Our target is a TOG domain-containing protein of the XMAP215/Dis1/CLASP family, from the flowering plant group Pentapetalae. The site is a patch of helices and neighbouring loops, mixing hydrophobic side chains, charged groups and exposed backbone.

The target sequence is: MHFCLKKTCFIFERMSKIMKEHKNPKVLSEGLLWMVSAVDDFGVAHLKLKDVIDFCKDTGLQSSAAATRNATIKLIGASHKFVGPDIKAFLSDVKPALLSAVEAECEKNPFEVHVHTDR

The binder is a nanobody, which starts as: QVQLVESGGGLVQAGGSLRLSCAASGFTFDNAIMHWYRQAPGKEREWVAAIYPLAGTTHYADSVKGRFTISRDNAKNTVYLQMNSLKPEDTAVYYCNVVIPYSRRSREEYWGQGTQVTVSS

A model of the two together, with the target as the first chain:
């Protein structure tokens, strides 16, 4: 588990660098979908999550390509499982139509972090 | 190894103030939802406050709203609880808490050892 989490962090950092330097929307959307799978399988504990969500906000959601926007929304949704409503608060300045799509995707990925309350 | 180390507790008169600190290590602090809990003698452990990592959104138990402020310093891997207008009923051991979501199915909860706060009348 921990080795896989460190490997996921390394892979994401390389994918993020490649995505910044690459202008092909198909390569970007496929990379984002790969990150969705990595987040689903390994969580976010060892990722630089703010950097991931900043990229989603500044690049992924701003893409003219629908496939890239959709993959970005899925990555935000997968991350919501681990960080909850804070991710929507962080994205609150995104255009209303995109924010609505993000909110819908987050509803598909419920936040289930168990915390000790009242006991 | 995950460690949470609280400090800053002590004896204080009613109406006074204390600031608690929790130094964290062994996990990616910047992604973590950090919590304060407290437990008074003979009582169940009670949630006090939470601070979220991305937007810094804060939440408080009704019993402490307006008197306590949770904050975080990501550069120091530290979460704080500023406690003002303290009352005798705030007397408790205060615990720092984190749940680390390693995967969808693997979540580990971690607690500090606690710091005693005693509020005298």
């Amino acid at each position: 588990m921990h080795f896989c989490l460190k490997k996921t962090c390394f892979i994401f950092e390389r994918m993020s660098k490649i995505m910044k330097e690459h202008k092909n929307p198909k390569v970007l959307s496929e990379g984002l979908l790969w990150m969705v799978s990595a987040v689903d399988d390994f969580g976010v504990a060892h990722l630089k999550l703010k950097d991931v969500i900043d990229f989603c906000k500044d690049t992924g959601l701003q893409s003219s390509a629908a496939a890239t926007r959709n993959a970005t929304i899925k990555l935000i949704g997968a991350s919501h499982k681990f960080v909850g409503p804070d991710i929507k608060a962080f994205l609150s300045d995104v255009k209303p139509a995109l924010l609505s799509a993000v909110e819908a995707e987050c509803e598909k990925n419920p936040f289930e972090v168990h915390v000790h309350t009242d006991r | 190894q995950v460690q949470l180390v609280e400090s800053g507790g002590g004896l204080v008169q009613a109406g006074g103030s204390l600031r608690l600190s929790c130094a964290a290590s062994g996990f990616t602090f910047d992604n973590a939802i950090m919590h304060w809990y407290r437990q008074a003698p003979g009582k169940e452990r009670e949630w006090v406050a939470a601070i979220y990592p991305l937007a810094g959104t804060t939440h408080y138990a009704d019993s402490v709203k307006g008197r306590f402020t949770i904050s975080r310093d990501n550069a120091k891997n530290t979460v704080y609880l500023q406690m003002n207008s303290l009352k005798p009923e705030d007397t408790a051991v205060y615990y720092c808490n984190v749940v680390i979501p390693y995967s969808r199915r693997s979540r580990e909860e971690y607690w500090g050892q606690g710091t005693q706060v005693t509020v005298s009348s």

All structures and binding outcomes here come from computation, not measurement. Residues are numbered sequentially along each chain, not by an antibody scheme. Every substitution is in the nanobody, and each design is built on and compared with the best so far, the template.

We begin with isoleucine 33 to threonine and threonine 57 to serine. Predicted affinity is lower. In the template, Ile33 of CDR1 rests against the target's Phe111, while Thr57 of CDR2 only grazes the surface. The variant cannot be placed reliably, but threonine plausibly offers that ring too little hydrophobic surface.

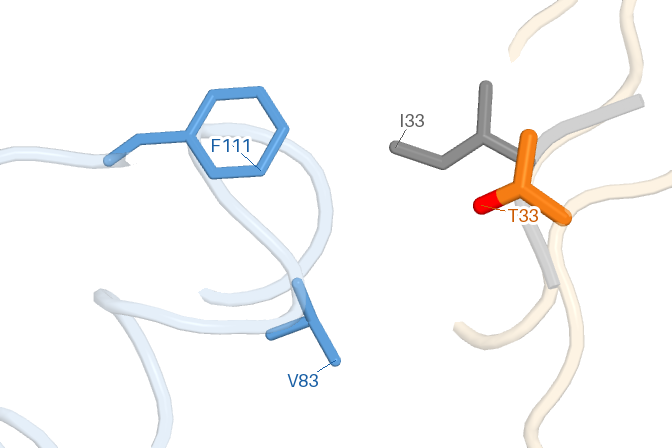
Isoleucine 33 to threonine, with the old side chain gray, the new one orange, and target residues Val83 and Phe111 blue. Dashes in these pictures mark polar contacts in a single prediction; some don't hold up in repeat predictions, and the text doesn't count them.

Next come asparagine 31 to tyrosine and alanine 55 to phenylalanine, a pair predicted to be strongly deleterious. Asn31 in CDR1 hydrogen-bonds to the target backbone at Val44, Leu47 and Leu49, and Ala55 in CDR2 lies against the target's Ala89 and Phe90. No dependable complex emerges; either ring may be too large for its place.

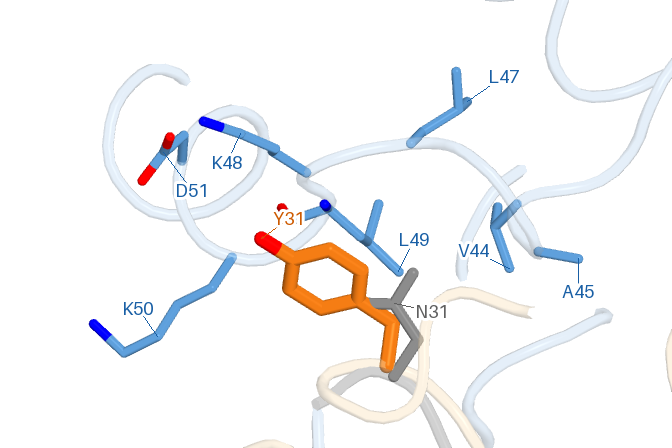
Asparagine 31 to tyrosine, beside target residues Val44, Leu47 and Leu49.

With asparagine 31 to serine and valine 99 to serine, predicted affinity is higher, and this design becomes the template. Ser31 keeps the bonds to the target's Leu47 and Leu49, while position 99 in CDR3 loses hold of its Val113 and Val115. In CDR2, Leu54 now reaches the target's Leu49, and the backbones of Gly56 and Thr57 bond to its Asp86. Smaller side chains may let the nanobody settle closer.

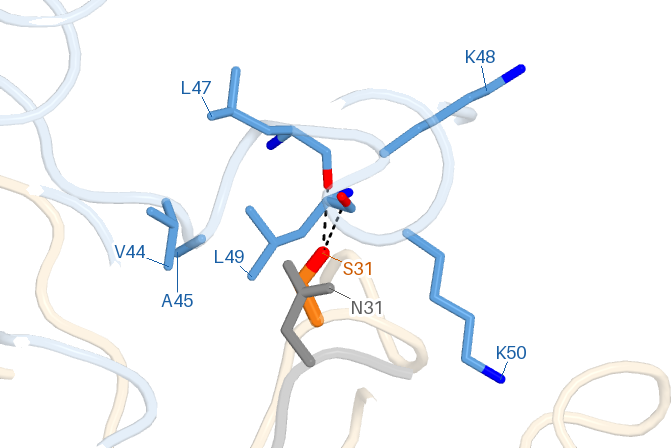
Asparagine 31 to serine, with target residues Val44, Leu47 and Leu49.

Now take leucine 54 to histidine and arginine 107 to lysine. Predicted affinity falls sharply. Leu54 nestles among the target's Leu49, Lys50, Ile87 and Phe90, whereas Arg107 in CDR3 merely brushes its Glu112. The new arrangement is uncertain, but a polar ring in that greasy pocket is the likelier problem.

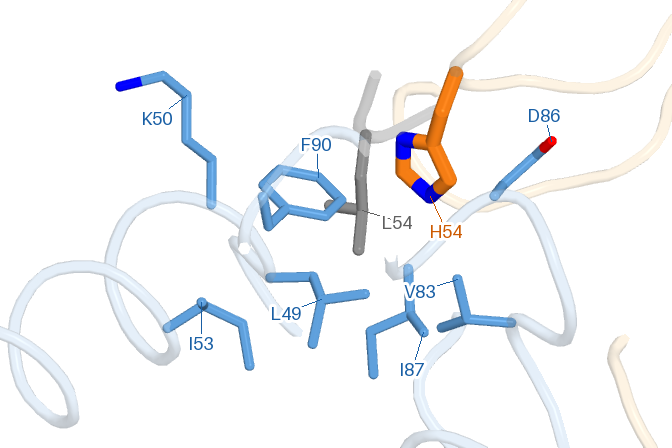
Leucine 54 to histidine, among target residues Leu49, Lys50, Ile87 and Phe90.

Changing serine 31 to asparagine and arginine 107 to serine is predicted to be deleterious. Asn31 recovers its bond to the target's Val44, and Ser107 stays peripheral. However, the nanobody's Thr57 loses its backbone bond to the target's Asp86, and framework Trp47 parts from the target's His116. A bond gained locally may come at a cost elsewhere.

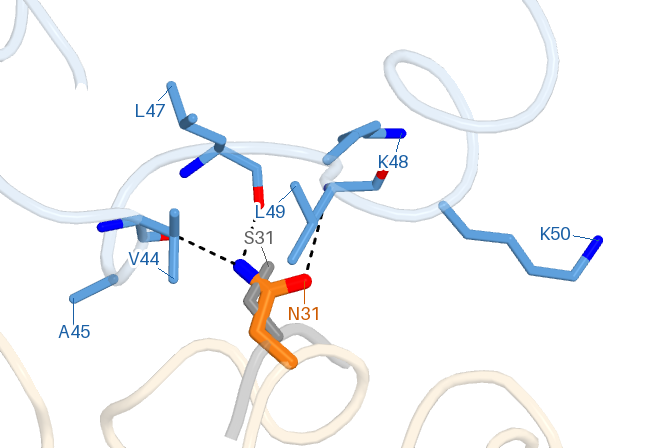
Serine 31 to asparagine, facing target residues Val44, Leu47 and Leu49.

For glycine 26 to glutamate with serine 103 to asparagine, predicted affinity is lower. These positions, in CDR1 and CDR3, only skim the target before and after. The backbone bond from the nanobody's Thr57 to the target's Asp86 disappears again, though the local contacts do not explain why.

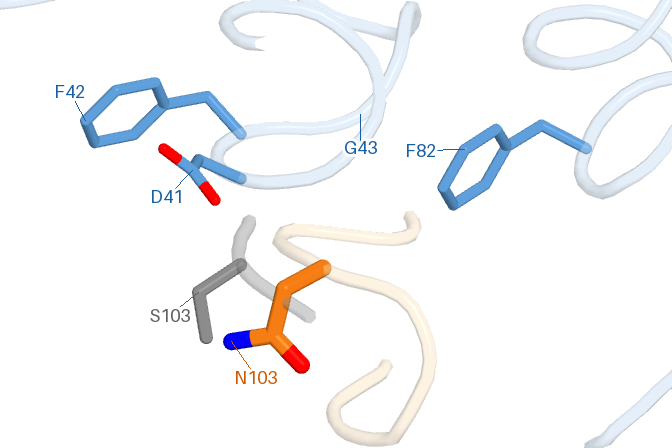
Serine 103 to asparagine, near target residues Asp41, Phe42, Gly43 and Phe82.

Within CDR3, serine 99 to isoleucine and proline 101 to histidine are together predicted to be beneficial, and both enter the template. Ile99 leans on the target's His114, where serine had no lasting partner. His101 keeps proline's contact with the target's Phe82 and adds a hydrogen bond to His114, while the nanobody's Pro53 meets the target's Val83. Both added packing and the polar bond may contribute.

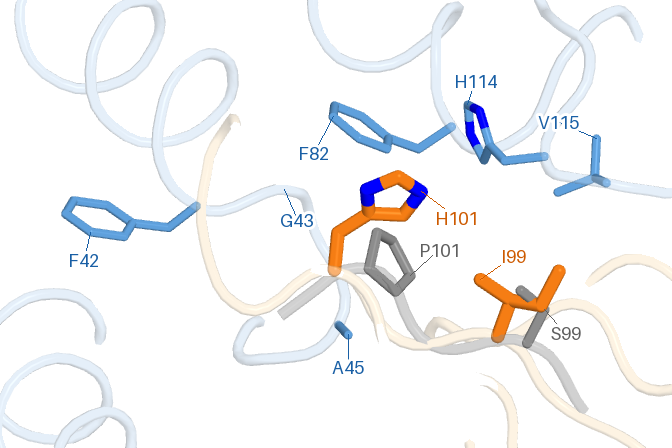
Proline 101 to histidine and serine 99 to isoleucine, with target residues Phe82, His114 and Val115.

What about histidine 59 to phenylalanine and tyrosine 110 to methionine? Predicted affinity drops. Position 59 in CDR2 trades the target's Asp118 for its His116, and position 110 has no stable contact either way. Histidine may suit the acidic neighbour better, but these contacts offer little explanation.

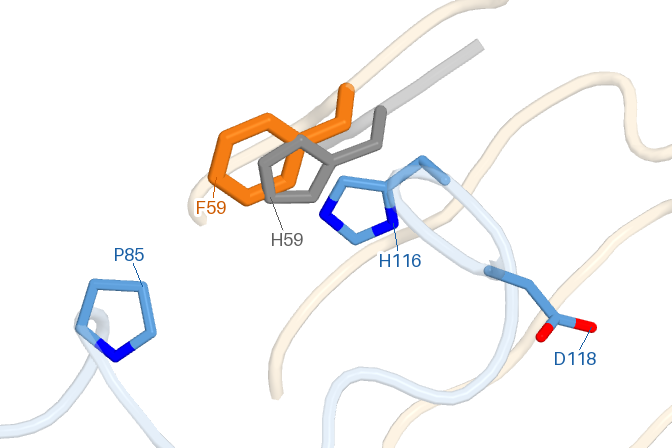
Histidine 59 to phenylalanine, near target residues Pro85, His116 and Asp118.

Serine 31 to phenylalanine, paired with tyrosine 102 to lysine, gives much lower predicted affinity. The complex cannot be modelled with confidence. Phenylalanine has no hydroxyl to offer the target backbone at Leu47 and Leu49, and lysine removes the CDR3 ring that lay against the target's His46. Either loss could matter.

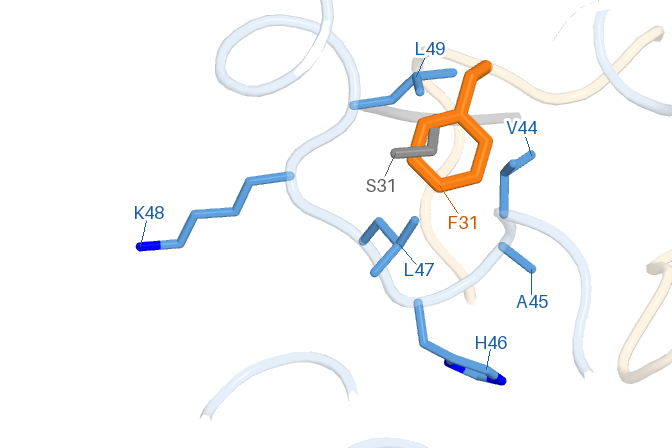
Serine 31 to phenylalanine, beside target residues His46, Leu47 and Leu49.

Consider arginine 107 to lysine and glutamate 108 to glycine. The pair is predicted to be neutral, so the template stays. Arg107 only brushes the target's His114, and neither Glu108 nor the replacements engage steadily, which may explain the tolerance. Elsewhere, the nanobody's Trp47 gains packing against the target's Val115, while Arg104 in CDR3 loses packing against the target's Asp41.

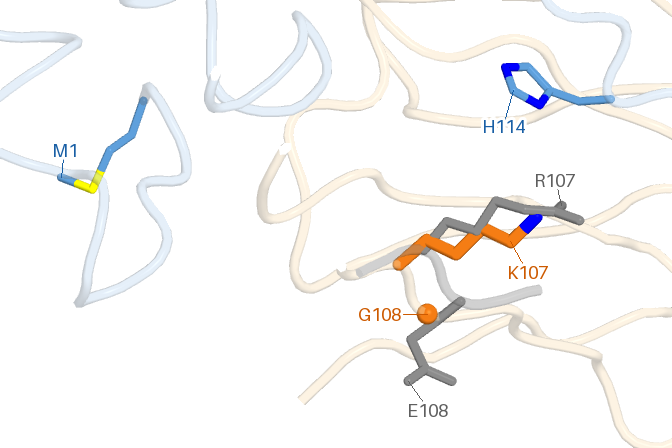
Arginine 107 to lysine and glutamate 108 to glycine, with target residues Met1 and His114.

We turn to serine 31 to threonine and histidine 101 to leucine, together predicted to be strongly deleterious. Thr31 touches the target's Leu49 but makes neither of serine's hydrogen bonds. Leu101 lies against the target's Phe82 and Val113 but cannot bond to its His114. CDR2 also loses packing with the target's Val83 and Phe111. Hydrophobic contact seems a poor exchange for those bonds.

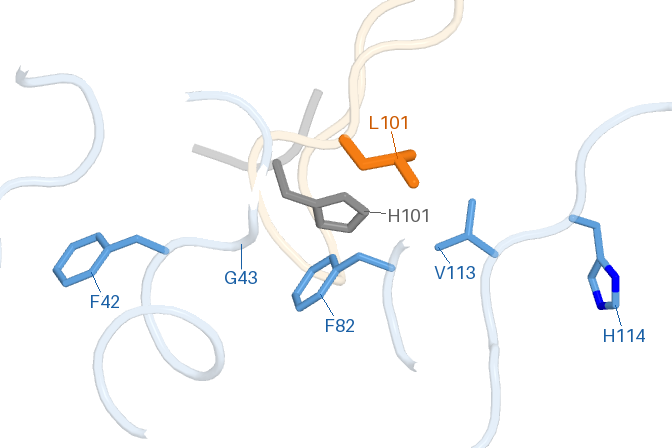
Histidine 101 to leucine, among target residues Phe82, Val113 and His114.

With alanine 55 to phenylalanine and arginine 104 to lysine, predicted affinity is far lower, and no trustworthy placement is found. The template's Arg104 forms a salt bridge and a backbone hydrogen bond with the target's Asp41. Lysine preserves the charge, so suspicion falls more on phenylalanine crowding the target's Ala89 and Phe90.

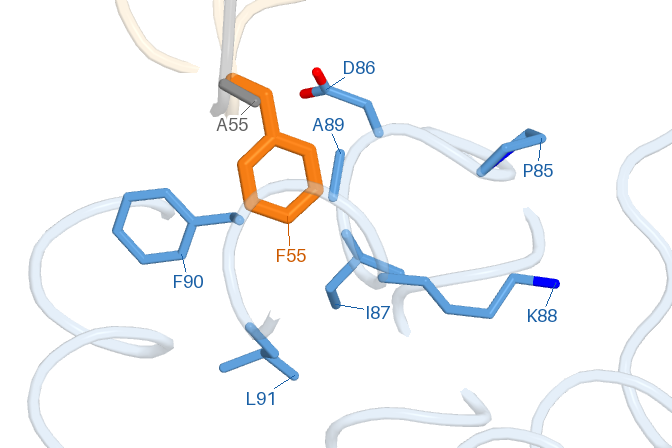
Alanine 55 to phenylalanine, laid onto the template's pose, with target residues Asp86, Ala89 and Phe90.

In CDR2, alanine 55 to lysine and threonine 57 to isoleucine are predicted to be highly deleterious. Lys55 keeps the backbone bond to the target's Asp86 and contact with its Ala89, but loses Phe90. Ile57 puts hydrocarbon against Asp86 where threonine offered a hydrogen bond, probably a poor setting for a carboxylate.

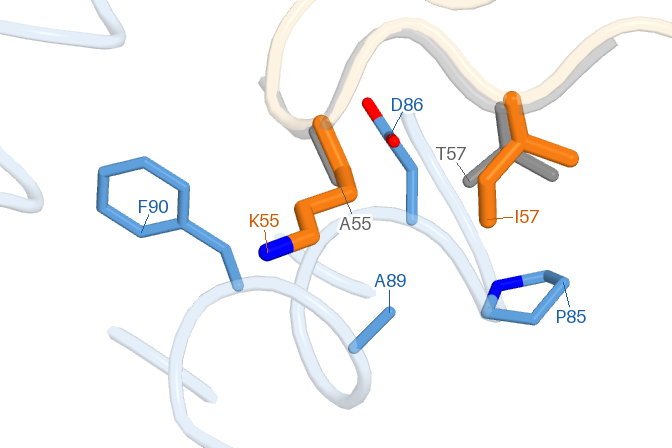
Alanine 55 to lysine and threonine 57 to isoleucine, facing target residues Asp86, Ala89 and Phe90.

Another design combines tyrosine 52 to phenylalanine with isoleucine 100 to alanine. Its predicted affinity is lower. Phe52 in CDR2 preserves tyrosine's contacts with the target's Val83, Asp86 and Phe111. Ala100 scarcely reaches the target's Ala45, against which isoleucine sat, and the nanobody's Arg104 loses its packing and backbone bond with the target's Asp41. This suggests a loosened CDR3, although the missing hydroxyl could also count.

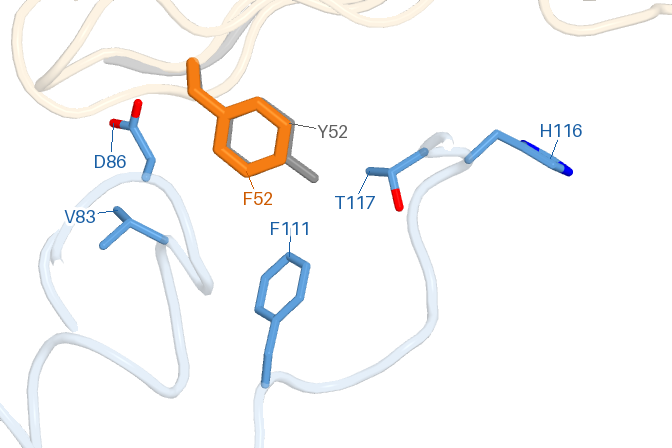
Tyrosine 52 to phenylalanine, with target residues Val83, Asp86 and Phe111.

Now for isoleucine 33 to tyrosine and alanine 55 to tyrosine: predicted affinity falls steeply. The nanobody's position becomes uncertain, so we reason from the template. Ile33 already meets the target's Phe111, and Ala55 its Ala89 and Phe90, perhaps leaving no room for large rings.

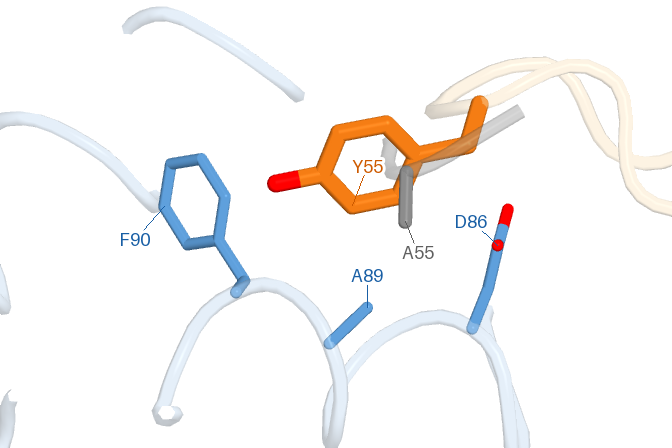
Alanine 55 to tyrosine, beside target residues Asp86, Ala89 and Phe90.

Aspartate 30 to glutamate and arginine 104 to glutamate are predicted to be beneficial as a pair, and both are kept. Glu30 in CDR1 just grazes the target's Lys48, where aspartate had no steady partner. Glu104 exchanges arginine's salt bridge to the target's Asp41 for one to its Lys81, and bonds backbone to backbone with its Asp40. The new pairing may outweigh the repulsion from that nearby aspartate.

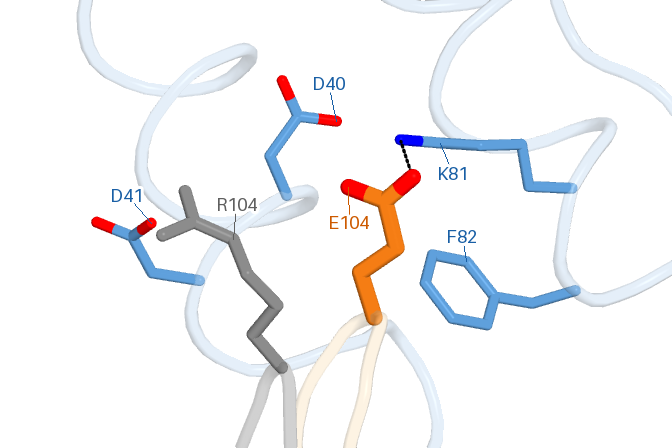
Arginine 104 to glutamate, among target residues Asp40, Asp41, Lys81 and Phe82.

That design is the best overall, with predicted affinity far higher than at the start. It carries Glu30, Ser31, Ile99, His101 and Glu104.

Its sequence is: QVQLVESGGGLVQAGGSLRLSCAASGFTFESAIMHWYRQAPGKEREWVAAIYPLAGTTHYADSVKGRFTISRDNAKNTVYLQMNSLKPEDTAVYYCNVIIHYSERSREEYWGQGTQVTVSS

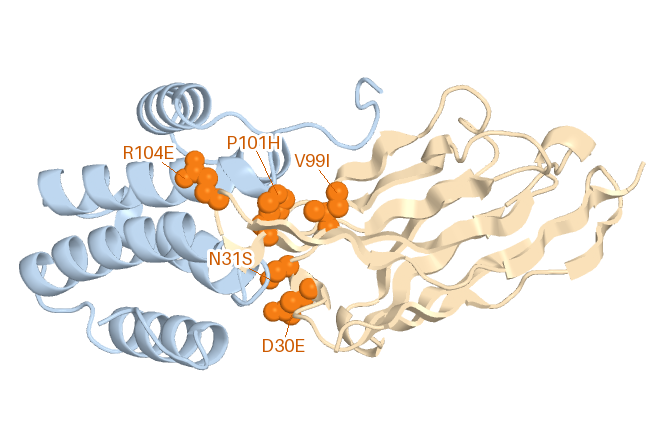
The final complex, with the target pale blue, the nanobody pale orange, and side chains that differ from the start as orange spheres.

So what does this target want? Substitutions came in pairs, so individual preferences remain inferences. In CDR1, the predictions favor a small hydrogen-bonding serine at 31, facing the target backbone at Leu47 and Leu49, and a hydrophobic Ile33 against the target's Phe111.

In CDR2, they favor an aromatic Tyr52 on that same ring, an aliphatic Leu54 in the pocket by the target's Ile87 and Phe90, a tiny Ala55, and a polar Thr57 bonding to the target's Asp86. In CDR3, they favor Ile99 against the target's His114, histidine at 101 against its Phe82, and an acidic residue at 104 paired with its Lys81.

The predictions argue against bulk at nanobody positions 31 and 55, a polar ring at 54, and purely hydrophobic replacements for Thr57 or His101.